The starting design is a helical minibinder of 70 residues, set against the actin-binding protein profilin from Hymenostomatida.

Target sequence: MSGWDQYVQYLTANQQVEYGLILGKTDGTIWASNVGLTTLYNNYQIDVEGQKANVNETANLLAAMNNNGVPTDPLCGIRIMNQKYYTVKYDADSQVWYLKKDHGGACIAITNQALVIGTFDITKKQQNGVAQNPGQVNKVVESLAATLKQAGY

Starting binder sequence: RLAAALDEWRRRLRAGDPEMLAYLGSGEHVADVHALLNADDVTERDEEEFLRELAPINAEYDRLKRERAQ

A model of the two together, with the target as the first chain:
């Protein structure tokens, strides 16, 4: 078990997140996650009101990160694990990015070398029976990012 | 209810209301966005429209923050 895998265990503890991922900031590859993949989904087709488009989740996420949270591909938008997100707030000073999806959301904390991502869905429950929620996910993502920054990442 | 929240945020932001600036700057509105959009009577279309309209509010806040820092 890598040290990155242990960080993901912190994110996913008690089923507090739906997806917990740590991505390399430069290329968006998954260093560790609870999804068992080495990349996000980078090649699939969608149909948006009769318009066909190919989705590269990694490219669109990194481009939006570098554009203050604003998608550069408005048709595909920002997608993580085949779900569309909208930016609620991109805080360049704290380097935390808050997103909303239908009945859920995500928090992405940006460090020197990594993206720390936690997603949640309010229809899913934590181990204690409480629904997944933005407050818990924001807290755990931001805490891990602070730890990584202190360790030089 | 969604449109009213956006109109109020725009009005207070344009007025330079210090409480509104602190609200947006702290990110306190993030929790309120989730509470508003997860209500039972909110459709996916309502959510998309709200979030599309929130973007220029965030952009205006960022512009005002840069002006104050100069």
């Amino acid at each position: 078990m890598s040290g990155w895998d242990q960080y993901v265990q912190y994110l996913t503890a008690n089923q507090q997140v739906e997806y917990g991922l740590i991505l390399g900031k430069t290329d968006g590859t998954i260093w560790a996650s609870n999804v068992g993949l080495t990349t996000l989904y980078n090649n699939y087709q969608i149909d948006v009101e009769g318009q066909k488009a190919n989705v590269n989740e990694t490219a669109n996420l990194l481009a939006a990160m570098n554009n203050n949270g604003v998608p550069t591909d408005p048709l595909c938008g920002i997608r993580i694990m085949n779900q569309k997100y909208y930016t609620v707030k991109y805080d360049a000073d704290s380097q935390v990015w808050y997103l909303k999806k239908d009945h859920g959301g995500a928090c992405i904390a940006i460090t020197n070398q990594a993206l720390v991502i936690g997603t949640f869905d309010i229809t899913k429950k934590q181990q204690n029976g409480v629904a997944q929620n933005p407050g818990q996910v924001n807290k755990v993502v931001e805490s891990l990012a602070a730890t990584l920054k202190q360790a030089g990442y | 209810r969604l449109a009213a929240a956006l109109d109020e945020w725009r009005r207070r932001l344009r007025a330079g209301d210090p409480e509104m600036l602190a609200y947006l700057g702290s990110g306190e509105h993030v929790a309120d966005v989730h509470a508003l959009l997860n209500a039972d009577d909110v459709t996916e279309r309502d959510e998309e429209e709200f979030l599309r309209e929130l973007a220029p509010i965030n952009a205006e806040y960022d512009r005002l923050k840069r002006e104050r820092a100069q």

All structures and outcomes here come from computational prediction of the interface, not from measurement.

The binder lays its third and fourth helices across the target's strands. From helix 3, V30 and V33 cover target V88, while H34 sits among target K100, F120 and P134. In the following loop, L37 and N38 also meet K100. From helix 4, E47 forms a salt bridge with that lysine, L51 rests on target Y86 and K100, and L54 and N58 contact V88. Throughout, residues numbered above 70 belong to the target and the others to the binder. Each mutant is built on the running best and compared with it.

The first mutant combines L24Y, L37F, L51R and L54A, and is predicted to destabilize the complex severely. The binder can no longer be placed reliably, so its new contacts are unknown. Three of these leucines lay against target Y86, V88 or K100, which suggests disrupted nonpolar packing, but no single swap can be blamed.

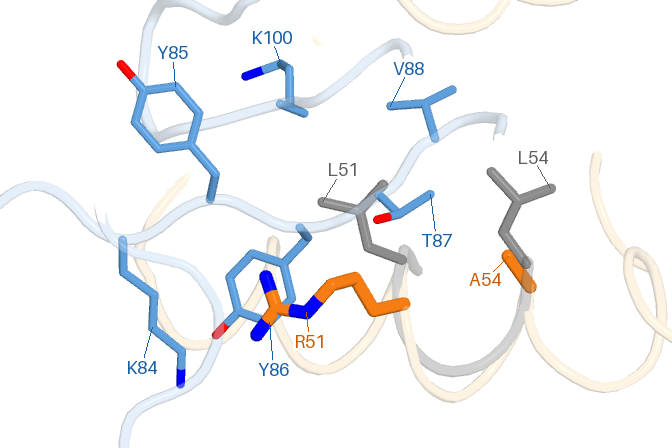
L51R and L54A laid onto the earlier design's pose near target Y86, V88 and K100, with old side chains gray, new ones orange and target residues blue. Here and below, any dashes link polar atoms that lie close in one sampled model; the text counts only contacts that most of the models share.

A31L, in helix 3, is expected to enhance affinity. The alanine has no consistent partner, whereas leucine reaches target P134. A proline ring offers a nonpolar surface, and covering it probably extends the packing beside binder H34. This mutant becomes the running best.

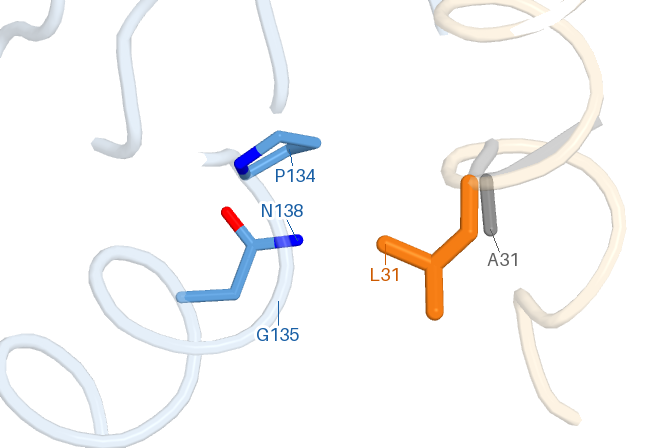
A31L beside target P134, G135 and N138.

With L37E and E47Q, the modelled interaction gets much weaker. Position 37 still lies against target K100, but now brings a carboxylate to a formerly nonpolar contact. Q47 trades the salt bridge for hydrogen bonds to target K100 and D102. Either partly burying a charge or losing an ion pair could be costly.

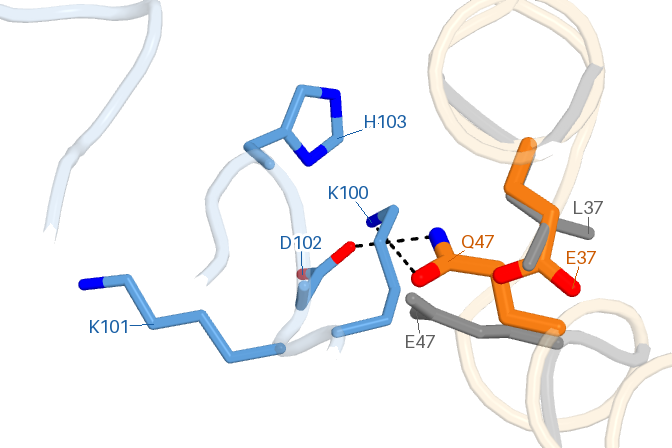
L37E and E47Q near target K100 and D102.

Pairing V30A with E47R gives a large predicted loss, and no dependable binding arrangement emerges. V30 had nestled against target V88, K89 and Y98, and E47 had paired with K100. Shrinking one and reversing the charge of the other plausibly loosens both helices at once.

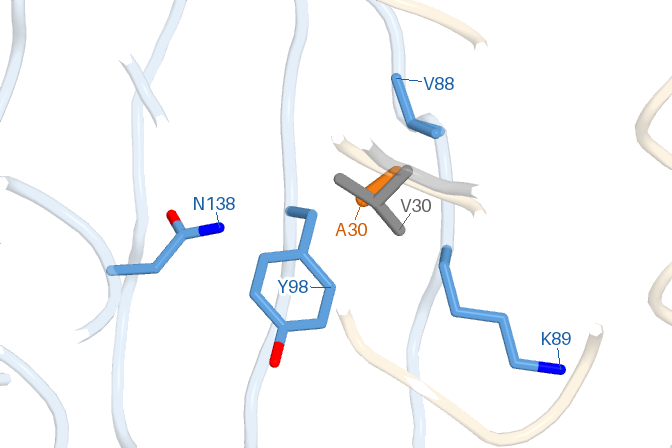
V30A among target V88, K89 and Y98.

G27K and H29F, both in helix 3, are predicted to stabilize the complex. Where glycine only grazed target K89, lysine forms a salt bridge with target E142. F29 leans on K89 as the histidine did. The new ion pair is the more visible explanation, although the swaps are not separated here. Both join L31 in the running best.

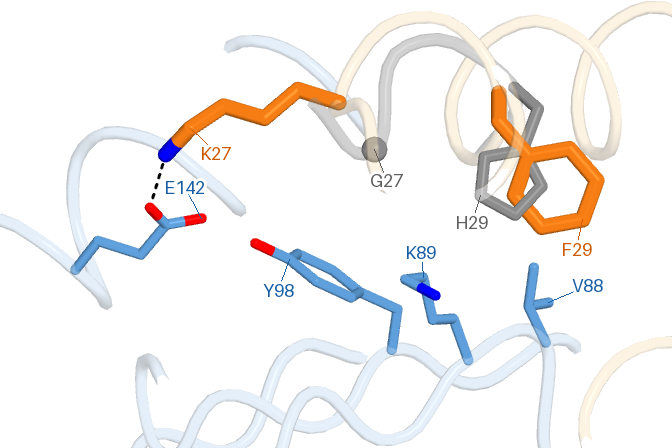
G27K and H29F with target K89 and E142.

The next mutant, K27G with L51Y, is expected to reduce affinity. Returning to glycine removes the bridge to target E142. Tyrosine keeps the leucine's partners, target Y86 and K100, but binder E47 loses its packing against K100. The result is consistent with a useful K27, though the bulkier ring may share responsibility.

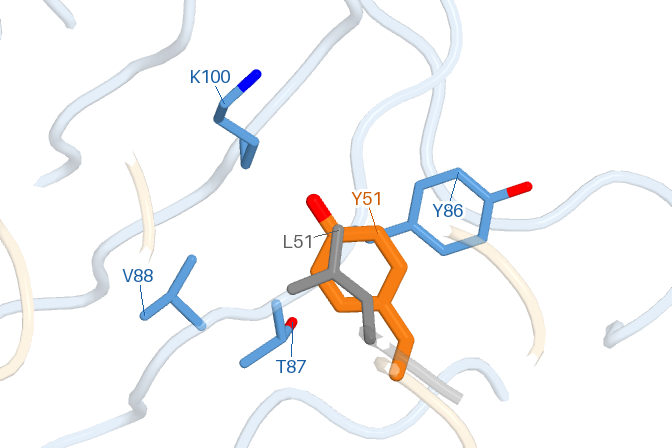
L51Y beside target Y86 and K100.

L31S together with E47R is predicted to be harmful. Serine only brushes target P134, which leucine had covered. R47 leaves target K100 for a salt bridge with D102, and binder V30 slips off target V88 and K89. The new ion pair apparently does not repay these losses.

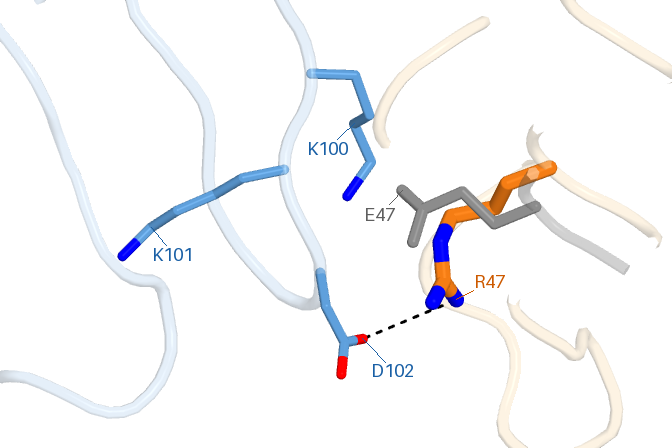
E47R near target K100 and D102.

Combining G25D in helix 2 with H34F brings a large predicted loss. G25 scarcely met the target, and aspartate there puts a negative charge near target D91. F34 keeps the histidine's partners and adds target L99, while binder V30 loses V88. Charge repulsion, a poorly fitting ring or both may be at work.

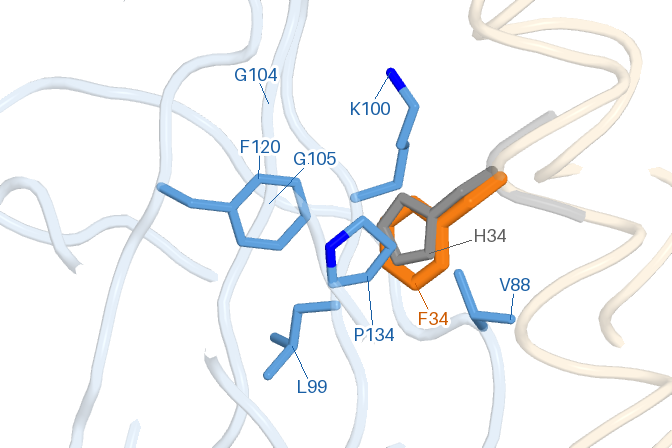
H34F among target L99, K100, F120 and P134.

L51M alone is predicted to be harmless, with no clear gain. Methionine stays on target Y86 and exchanges contact with K100 for V88. A flexible nonpolar side chain of similar size seems to serve about equally well, and the running best keeps leucine.

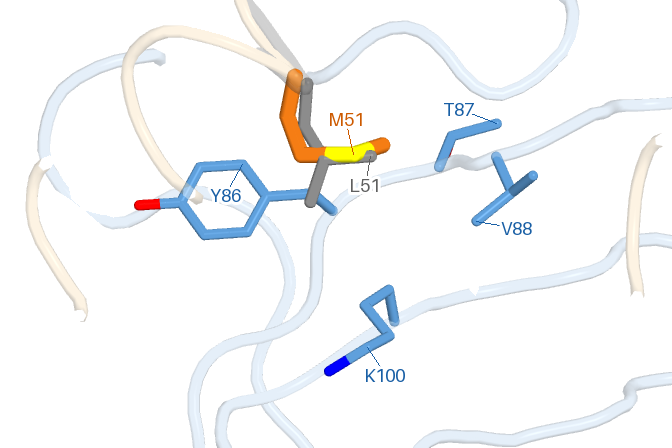
L51M with target Y86, V88 and K100.

The modelled interaction gets weaker with E47K. Glutamate pairs with target K100 while sitting near the like-charged D102; lysine does the reverse, pairing with D102 beside the like-charged K100. Binder V30 and L54 also lose contact with target V88. This single swap suggests that K100 is the more valuable partner for position 47.

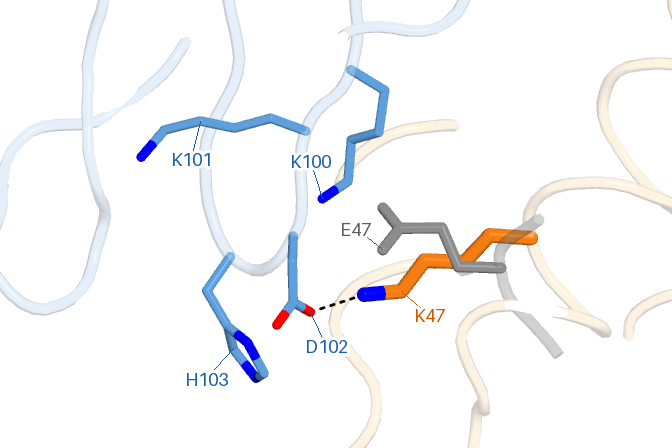
E47K beside target K100 and D102.

H34W is expected to reduce affinity sharply. Tryptophan retains the histidine's contacts, adds target Y98 and L99, and hydrogen-bonds to the L99 backbone. Yet binder V30 again comes away from target V88. The large ring may wedge helix 3 out of position, so extra contacts at one residue need not mean a better overall fit.

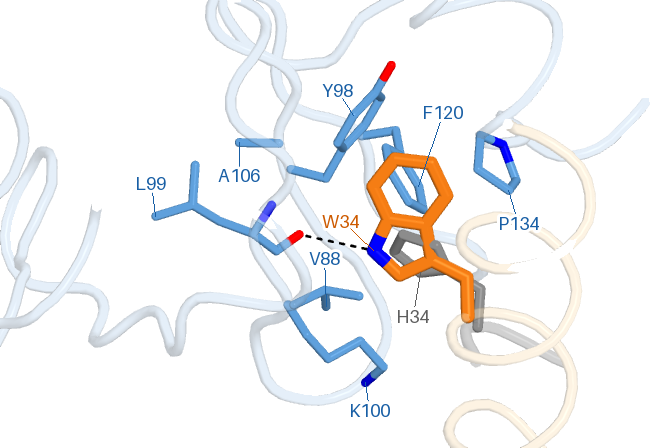
H34W among target Y98, L99, K100, F120 and P134.

A mutant carrying H34Q, E44H, E48I and N58H is predicted to destabilize the complex greatly. Q34 keeps target P134 and hydrogen-bonds to N138, but gives up K100 and F120. The three swaps in helix 4 keep their former partners, with H58 adding target K89. Binder F29 and V30 both lose packing, which points tentatively to a disturbed helix 3.

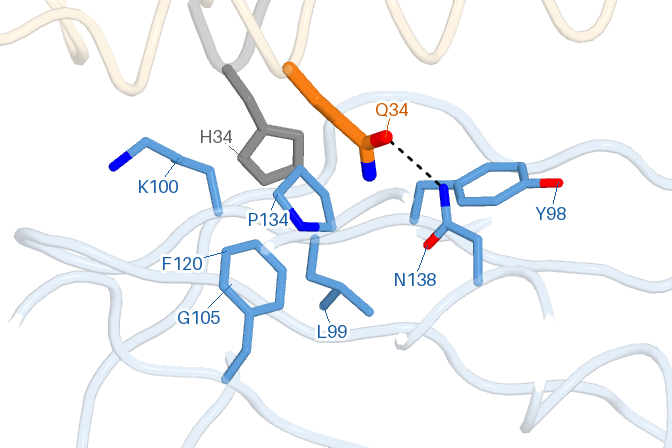
H34Q near target K100, F120, P134 and N138.

For L51V with K65R, the outcome is a predicted loss. Valine still touches target Y86 but no longer reaches K100, while arginine preserves the salt bridge to target D93. The shorter, beta-branched valine, which also suits a helix less well, is the likelier cause, though it is not tested alone.

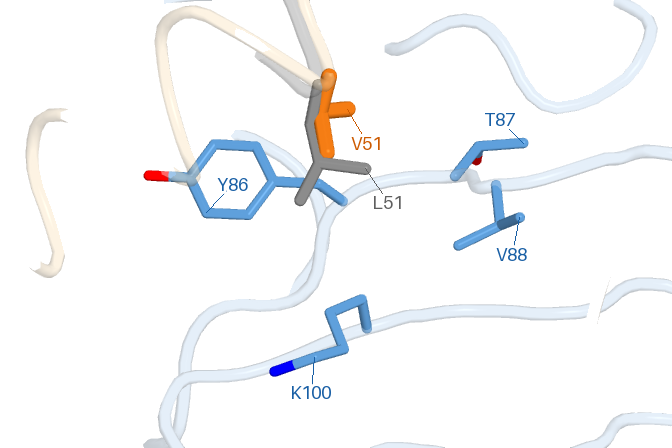
L51V beside target Y86 and K100.

N38E and L54F together make the modelled interaction far weaker. E38 turns the asparagine's hydrogen bond with target K100 into a salt bridge and adds hydrogen bonds to H103. However, F54 hardly meets target V88, where leucine had packed, and binder V30 and N58 lose their hold on it too. Polar gains in the loop seem unable to offset the loosening around V88.

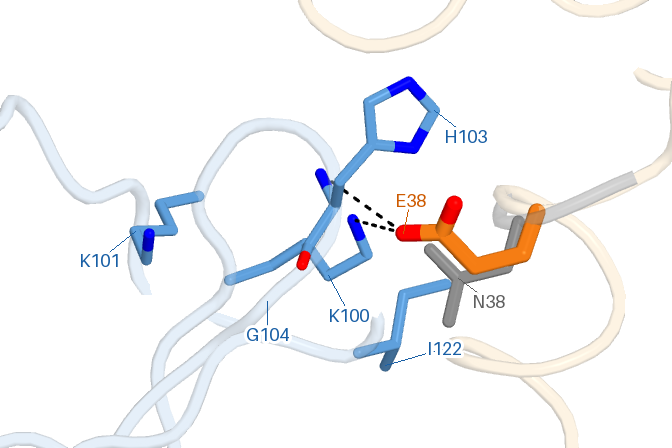
N38E with target K100, H103 and I122.

The combination of L21F, N38D, A39P and E44R is predicted to be helpful. In the loop, D38 gives up the asparagine's contacts, while proline, replacing an unengaged alanine, settles against target H103 and I122 and may stiffen the backbone. R44 stays against target D102 without the glutamate's like charge. Position 21 has no steady target contact before or after, and binder Y61 gains target K89. The credit cannot be divided, and all four swaps enter the running best.

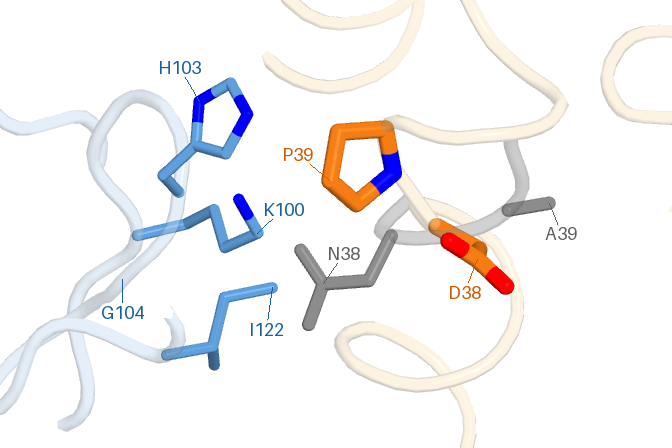
N38D and A39P near target K100, H103 and I122.

H34V, L37Q, P39L and K65R are jointly expected to reduce affinity greatly. V34 keeps the histidine's partners with a smaller side chain, and Q37 replaces packing on target K100 with hydrogen bonds to K100 and the H103 backbone. L39 loses the proline's contacts. R65 bridges only to target D93, whereas K65 in the running best also reaches D91. Several losses may add up.

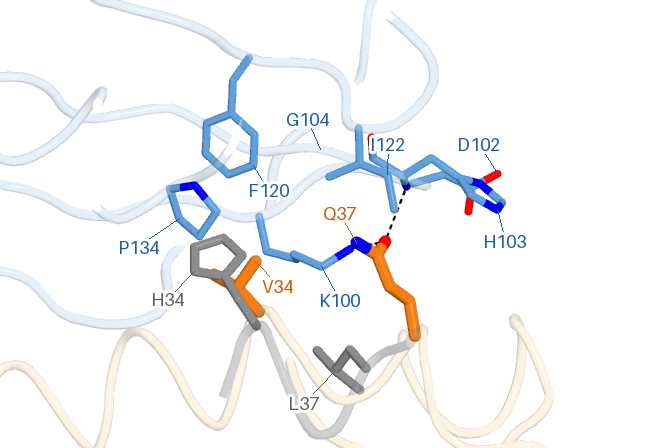
H34V and L37Q among target K100, H103, F120 and P134.

L31Y leaves predicted affinity about unchanged. Tyrosine still covers target P134, and adds contact with G135 and a hydrogen bond to N138. That bond may do little more than replace one made with water. Leucine stays in the running best.

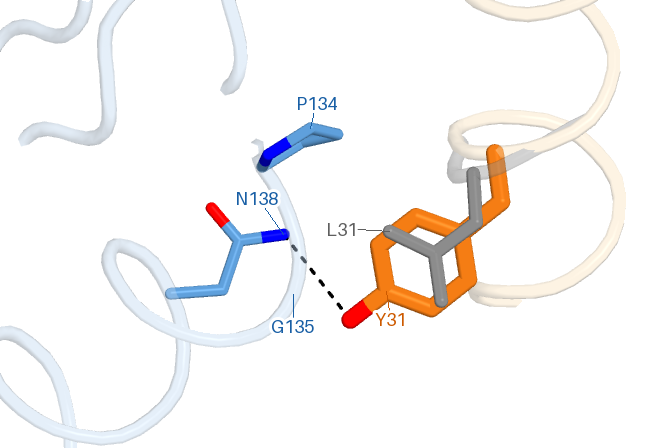
L31Y beside target P134, G135 and N138.

The single swap L51T is predicted to destabilize the complex. Like valine, threonine keeps target Y86 but falls short of K100. The loop also shifts, with binder D38 engaging the target as P39 lets go. Since methionine is tolerated here, position 51 appears to need nonpolar reach that threonine lacks.

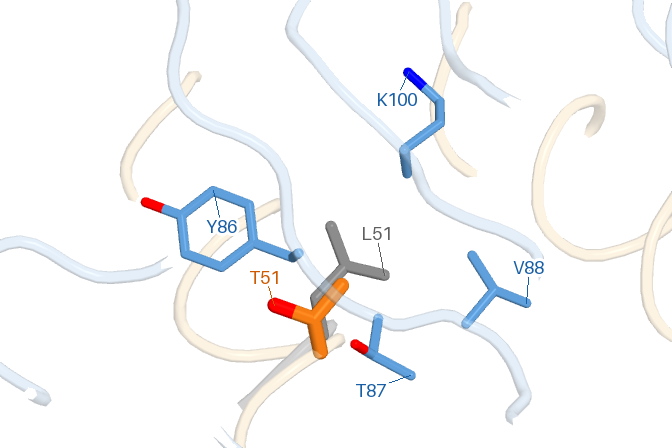
L51T with target Y86, V88 and K100.

With R44F and D62E, the modelled interaction gets weaker. F44 still lies against target D102 but offers the carboxylate no positive charge, and position 62 remains at the fringe near target Y90. Binder D38 again takes over from P39, and Y61 loses target K89. Either the lost charge or these indirect shifts could explain the result.

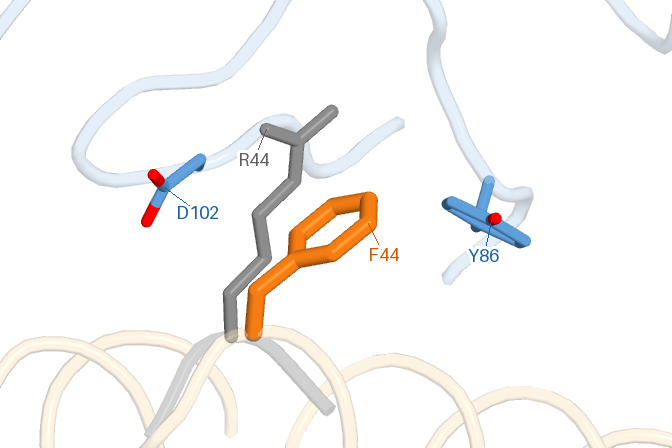
R44F near target Y86 and D102.

The overall best design therefore carries L21F, G27K, H29F, A31L, N38D, A39P and E44R. It shows a large predicted gain over the start, and its interface is modelled with confidence.

Final binder sequence: RLAAALDEWRRRLRAGDPEMFAYLGSKEFVLDVHALLDPDDVTRRDEEEFLRELAPINAEYDRLKRERAQ

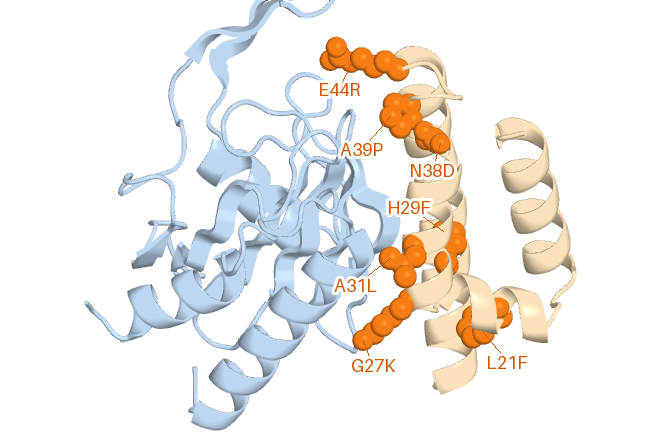
The whole final complex, with the target pale blue, the binder pale orange and side chains that differ from the start as orange spheres.

The predictions favor a binder that covers target V88 and Y86 with medium-sized nonpolar side chains, here V30, V33, L51 and L54, while N58 hydrogen-bonds to the V88 backbone. Methionine also serves at 51. Around target K100, they favor histidine at 34, leucine at 37 and glutamate at 47. At the edges, they favor leucine or tyrosine at 31 over target P134. Lysine at 27 facing target E142, proline at 39 against H103 and I122, and arginine at 44 beside D102 are also favored, although their support comes only from combined swaps.

The changes to avoid are tryptophan at 34, a positive charge at 47 and short, beta-branched residues at 51. Every other replacement tried for H34 also belongs to a mutant with a large predicted loss. More broadly, the predictions disfavor adding bulk or polar contacts at the expense of the binder's close fit over target V88.